# Shaping a minibinder against thiamine biosynthesis protein ThiS

A phenylalanine sits in the loop leading to the glycine-rich tail of ThiS, a thiamine biosynthesis protein from Desulfovibrionaceae. Its aromatic ring is the landmark of a site that also includes aliphatic side chains and several acidic groups. The binder considered here is an 88-residue minibinder that meets this surface with both helices and strands.

Target sequence: MDIVMNGKNVEVAGSASLLDLLELNGIDSDTVVIELNGQIIPSVEFDSVELNNGDHLEVLRFVGGG

Starting binder sequence: GPSPRYRYVLRFVRVVVRAPPGDAEELLRLIDEFGRAMQRFVNETSRESRREAIEANDRVEAKIREARRRHGDEVEVEIDFRFERVEV

Each candidate applies one or more swaps to the parent sequence, meaning the best design so far, and is judged against it. All structures and binding effects described here are computed estimates, which only experiments could confirm.

## 1. Phe34Leu

Phe34, in the binder's first helix, rests against target Phe62 and Val63. Replacing it with leucine leaves predicted binding about the same, and the parent sequence is kept. Leu34 still reaches Phe62 but not Val63, while binder Ile54 loses Phe62 and binder Ile79 loses target Gly64. These contacts appear dispensable in this setting.

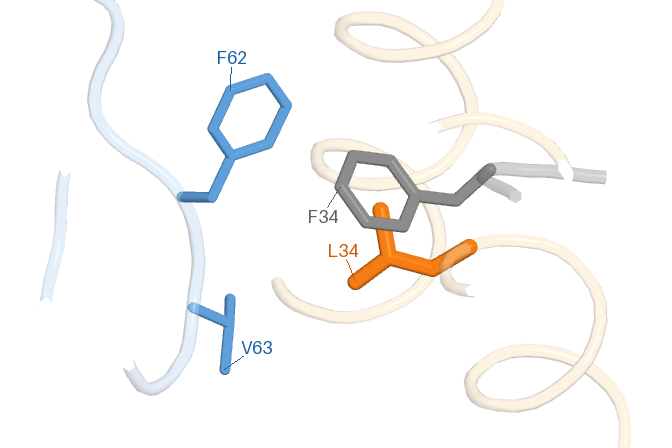
Phe34Leu, with the old side chain in gray, the new one in orange, and target Phe62 and Val63 in blue. Here and below, any dashes link polar atoms that lie close in one sampled model; the text follows the consensus of the predictions, so the two can differ.

## 2. Arg50Thr

Arg50, in the binder's second helix, forms a salt bridge with target Glu35. Threonine here is predicted to weaken binding, so arginine stays. The model cannot place the new residue reliably, but a short, neutral side chain probably has no way to replace the charge pair.

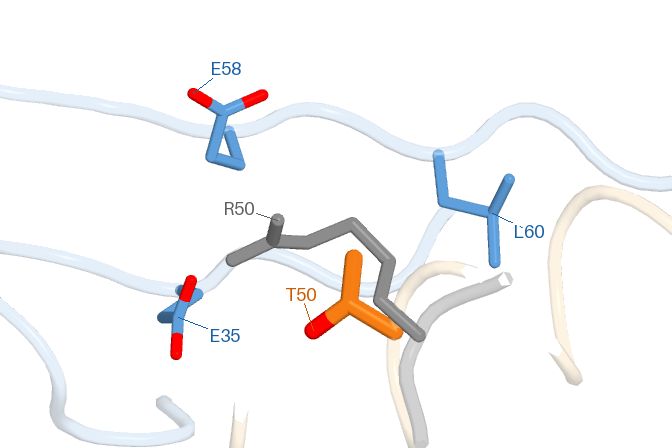
Arg50Thr beside target Glu35, Glu58 and Leu60.

## 3. Phe83Val

On the binder's second strand, Phe83 lies against target Val33. With valine in its place, the modelled interaction gets much stronger, and this candidate becomes the parent sequence.

The binder shifts, and the backbone of Val83 forms hydrogen bonds with target Ser43, including a main-chain pairing. Binder Phe41 and Val42 now cover Val33, and Tyr8 replaces Val42 against target Ile40. Binder Phe34 and Ile54 lose target Val63 and Phe62, respectively. Valine is compact and well suited to strands, so removing the ring may let the strand settle where its backbone can bond to the target.

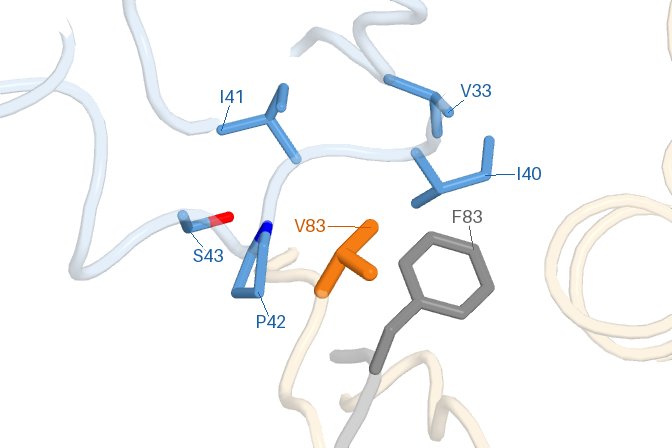
Phe83Val with target Val33 and the stretch from Ile40 to Ser43.

## 4. Arg85His

Farther along that strand, Arg85 touches target Pro42 and makes a salt bridge with Glu45. The histidine variant scores below the parent sequence and is set aside. His85 keeps the proline contact, which binder Val83 now shares, but the salt bridge is gone. Histidine is shorter and mostly uncharged at neutral pH, which likely makes it a poorer partner for glutamate.

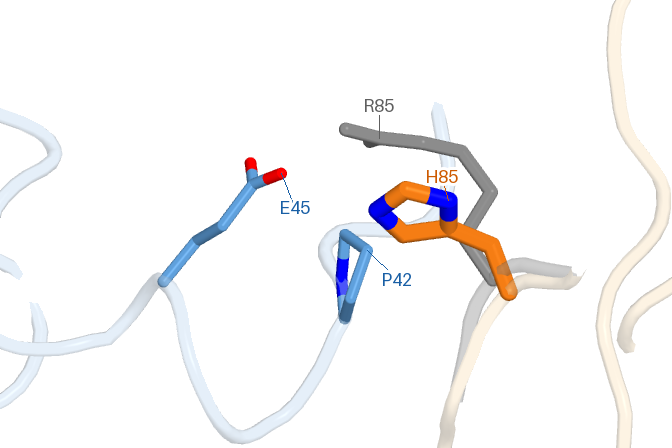
Arg85His near target Pro42 and Glu45.

## 5. Ile79Val

Ile79, also on the second strand, only grazes target Asp30 and Thr31 in the current parent sequence. Trimming it to valine has a neutral predicted effect, and the swap is not carried forward. Val79 meets target Phe62, and binder Arg50 gains a salt bridge with target Glu58. The contacts do not explain why these additions bring no benefit.

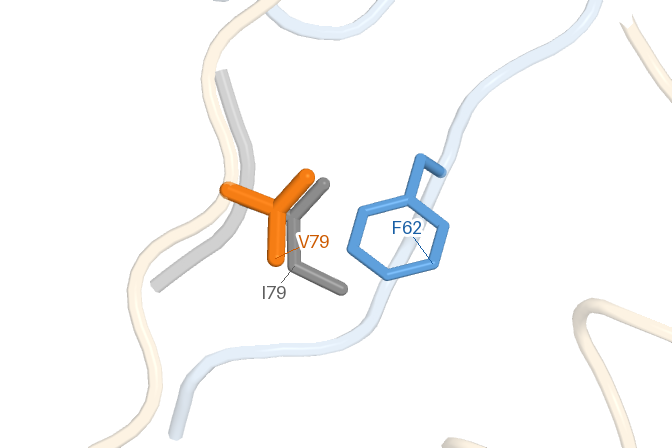
Ile79Val alongside target Phe62.

## 6. Asn57Asp

Asn57 in the second helix leans on target Phe62. Aspartate scores level with it, so the parent sequence is unchanged. Asp57 touches both Phe62 and Val63 and forms a hydrogen bond with the Val63 backbone. The cost of drawing a charge out of water and into a hydrophobic neighborhood may cancel those gains.

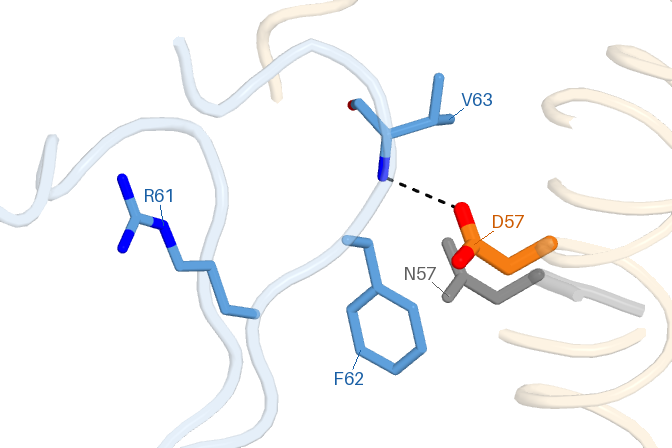
Asn57Asp next to target Arg61, Phe62 and Val63.

## 7. Val42Tyr

Val42, in the first helix, contacts target Val33. A tyrosine at this position is predicted to destabilize the complex severely and is dropped.

Tyr42 reaches both Val33 and Ile40, but the binder moves. Its Tyr8 no longer rests on Ile40 and its Phe41 leaves Val33, although other residues gain contacts with target Phe62 and Val63. The large ring probably pries the binder out of a more favorable placement. Added contacts are therefore no guarantee of a better fit.

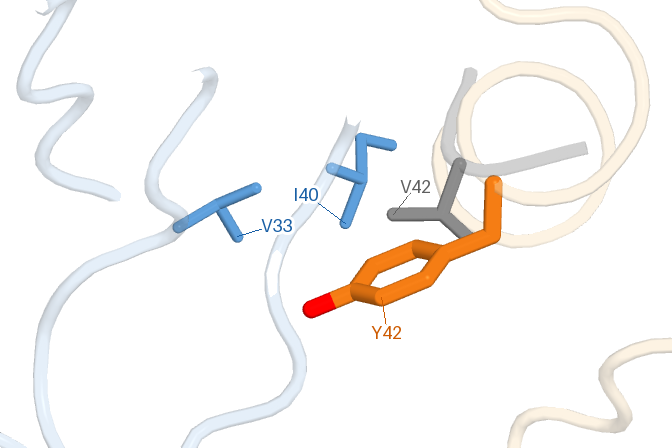
Val42Tyr with target Val33 and Ile40.

## 8. Phe81Tyr

Phe81 on the second strand nestles among target Thr31, Val32, Val33 and Phe62, and its backbone pairs with that of Asp30. The predicted effect of tyrosine is negative, so phenylalanine remains.

Tyr81 adds hydrogen bonds to the backbone of Thr31 and Val32 but loses Val33, which binder Val83 picks up. A hydroxyl must shed water to enter an interface, and here the new bonds may not repay that cost and the altered packing.

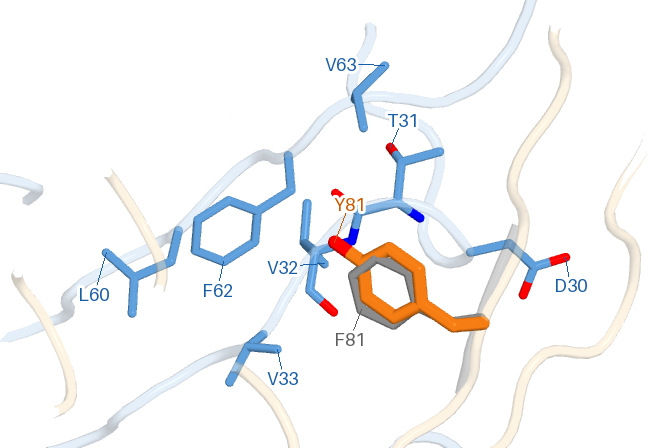
Phe81Tyr among target residues including Thr31, Val32, Val33 and Phe62.

## 9. Phe34Leu

In the parent sequence carrying Val83, the only target residue that Phe34 touches is Phe62. Leucine is now predicted to stabilize the complex, and the swap is adopted.

Leu34 preserves that contact, while binder Ala53 gains Phe62 and binder Phe81 settles against target Asp30. The same swap was neutral in candidate 1, where it cost contacts. Plausibly, the shifted binder has less use for the ring, and a smaller residue lets its neighbors close in. The value of a swap can depend on its background.

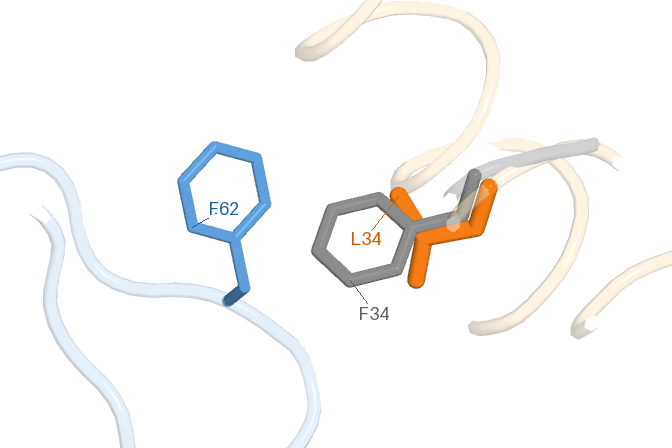
Phe34Leu facing target Phe62.

## 10. Phe41Val/Val60Ile

Phe41 in the first helix covers target Val33 and Leu60, while Val60 in the second touches target Val63. Together, the two swaps make no appreciable difference to the modelled interaction, and neither is kept.

Val41 makes only glancing contact with the target, and Ile60 stays on Val63. Nearby, binder Val42 moves from Val33 to target Ile40, and binder Val83 takes up Val33. Such repacking may compensate for the missing ring, though the effects of the two swaps cannot be separated.

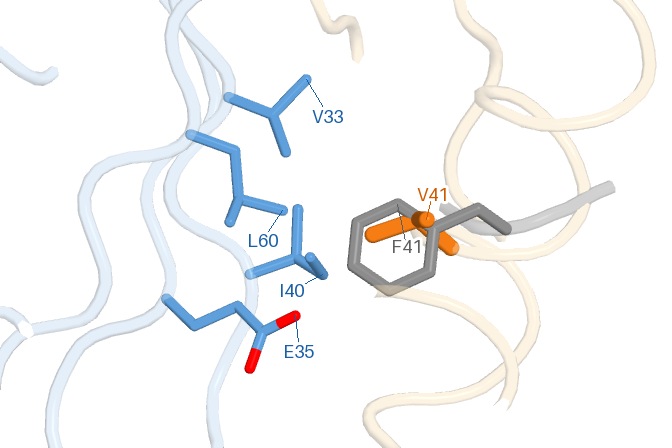
Phe41Val with target Val33, Glu35, Ile40 and Leu60.

## 11. Glu78Tyr

Glu78 on the second strand just brushes target Gly64. The tyrosine candidate scores about even with the parent sequence, which stays in place. The new ring lies along target Gly65 and Gly66. These terminal glycines have no side chains and are probably mobile, so they may offer little to hold.

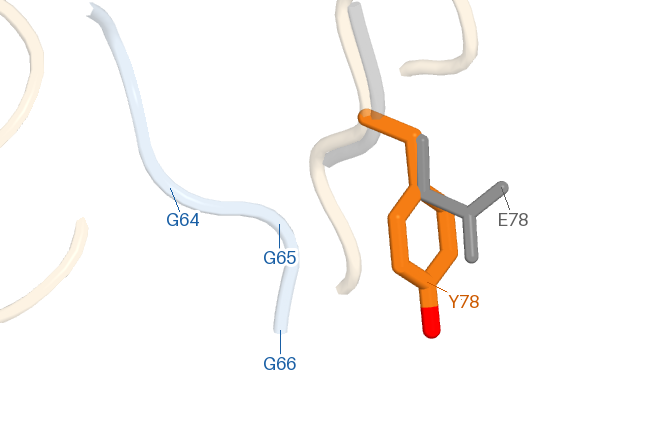
Glu78Tyr by target Gly64, Gly65 and Gly66.

## 12. Phe41Leu

This swap alters Phe41 alone, where it meets target Val33 and Leu60. Leucine is predicted neither to strengthen nor to weaken binding, and phenylalanine is retained. Leu41 holds only Leu60, and binder Thr45 slips off target Ile40. Taken with candidate 10, this suggests that position 41 does not need an aromatic ring.

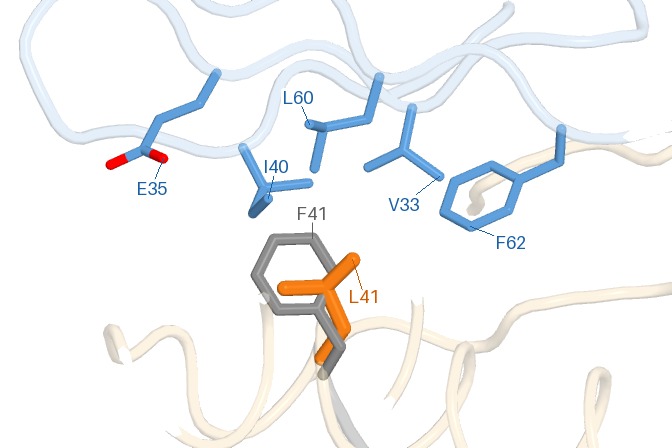
Phe41Leu amid target Val33, Glu35, Ile40, Leu60 and Phe62.

## 13. Asn57Leu

In the current parent sequence, Asn57 touches target Phe62 and forms a hydrogen bond with the backbone of Val63. The predicted stability of the complex is essentially unchanged by leucine, so asparagine stays.

Leu57 trades the hydrogen bond for contact along target Leu60, Arg61 and Phe62. Binder Leu34 and Met38 come away from Phe62, while Met38 and Phe41 find other contacts. The gains and losses seem to balance.

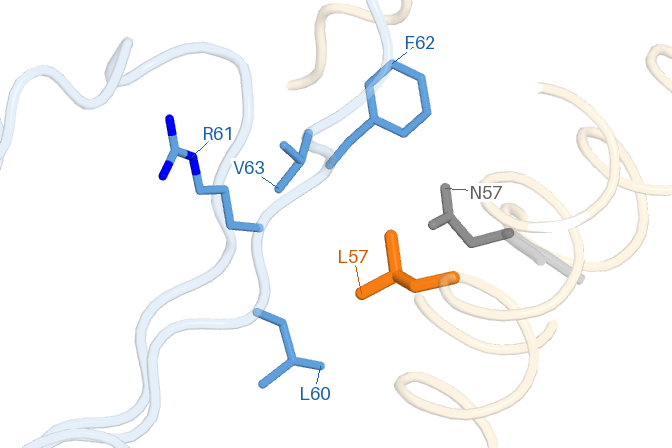
Asn57Leu along the target segment from Leu60 to Val63.

## 14. Val42Leu/Ile79Val

Binder Val42 sits against target Val33, and binder Ile79 against target Val63. The double swap scores above the parent sequence, and both changes are carried forward.

Leu42 contacts target Ile40 instead of Val33, Val79 keeps Val63, and binder Tyr8 loses its hydrogen bond to the Ile40 backbone. Leucine may reach Ile40 without the displacement seen with the larger, more rigid tyrosine. Ile79Val alone was neutral in candidate 5, but that background differed, so the gain can be assigned only to the pair.

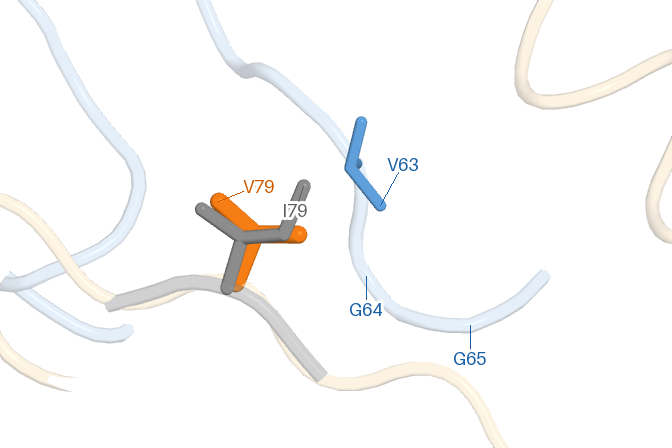
Ile79Val near target Val63, Gly64 and Gly65.

## 15. Asp80Lys

Asp80 on the second strand touches target Asp30 and holds its negative charge close to both Asp28 and Asp30. Lysine is predicted to strengthen binding and joins the parent sequence. Lys80 maintains the Asp30 contact and forms a salt bridge with Asp28. With no other contacts changing, the likely explanation is that repulsion from this acidic loop has become attraction.

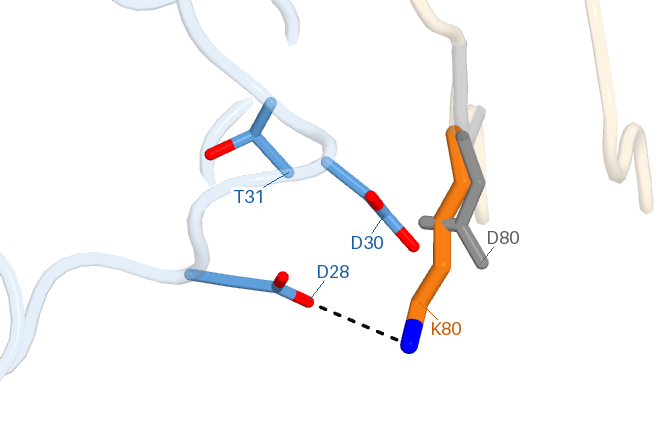
Asp80Lys opposite target Asp28, Asp30 and Thr31.

## 16. Val60Tyr

Val60 in the second helix makes a hydrophobic contact with target Val63. The modelled interaction gets weaker with tyrosine, and valine is kept. Tyr60 merely skims target Val63, Gly64 and Gly65. Since isoleucine preserved the contact in candidate 10, this spot seems to suit a branched aliphatic side chain better than a long aromatic one.

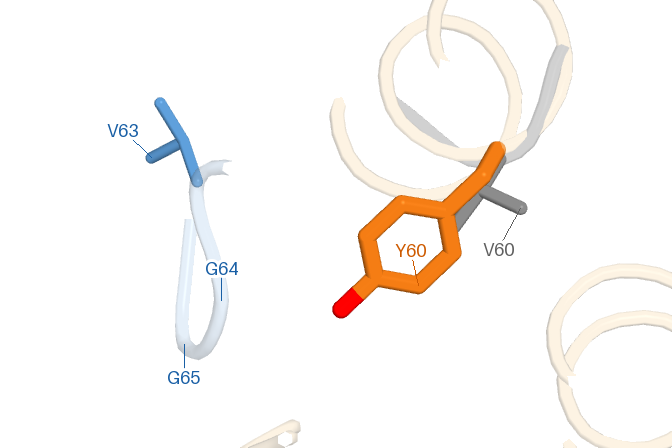
Val60Tyr beside target Val63, Gly64 and Gly65.

## The resulting design and what ThiS asks of a binder

Candidate 15 is the best design overall. It carries Phe34Leu/Val42Leu/Ile79Val/Asp80Lys/Phe83Val, scores far above the starting binder, and has a confidently predicted interface.

Final binder sequence: GPSPRYRYVLRFVRVVVRAPPGDAEELLRLIDELGRAMQRFLNETSRESRREAIEANDRVEAKIREARRRHGDEVEVEVKFRVERVEV

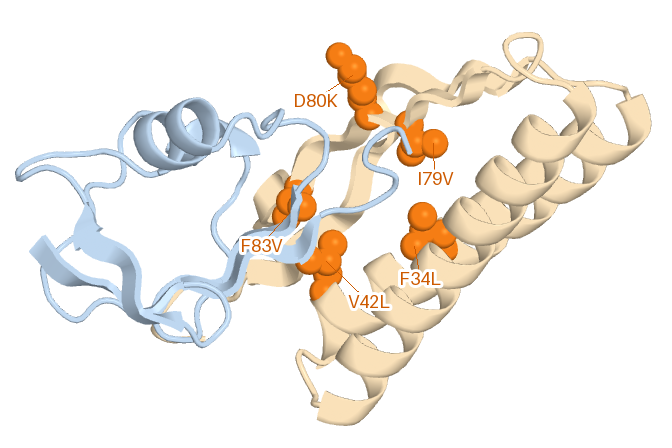
The final complex, with the target in pale blue, the binder in pale orange, and side chains that differ from the start as orange spheres.

The predictions favor a largely hydrophobic center built around target Phe62, which binder Leu34, Met38, Ala53, Asn57 and Phe81 surround. Position 81 also covers target Thr31 to Val33 and does better with phenylalanine than with tyrosine. Modest aliphatic residues suit the flanks: Leu42 against target Ile40, and Val60 and Val79 against target Val63. At position 83, a compact valine is strongly favored over phenylalanine, with its backbone bonded to target Ser43.

Around this center, the models prefer positive side chains opposite the target's acids, pairing binder Arg50 with Glu35, Lys80 with Asp28, Arg82 with Asp30, and Arg85 with Glu45. Binder positions 41, 57 and 78 tolerate the alternatives tried. The predictions argue against removing the arginine at 50 or 85, leaving an acid at 80, or placing tyrosine at 42, 60 or 81.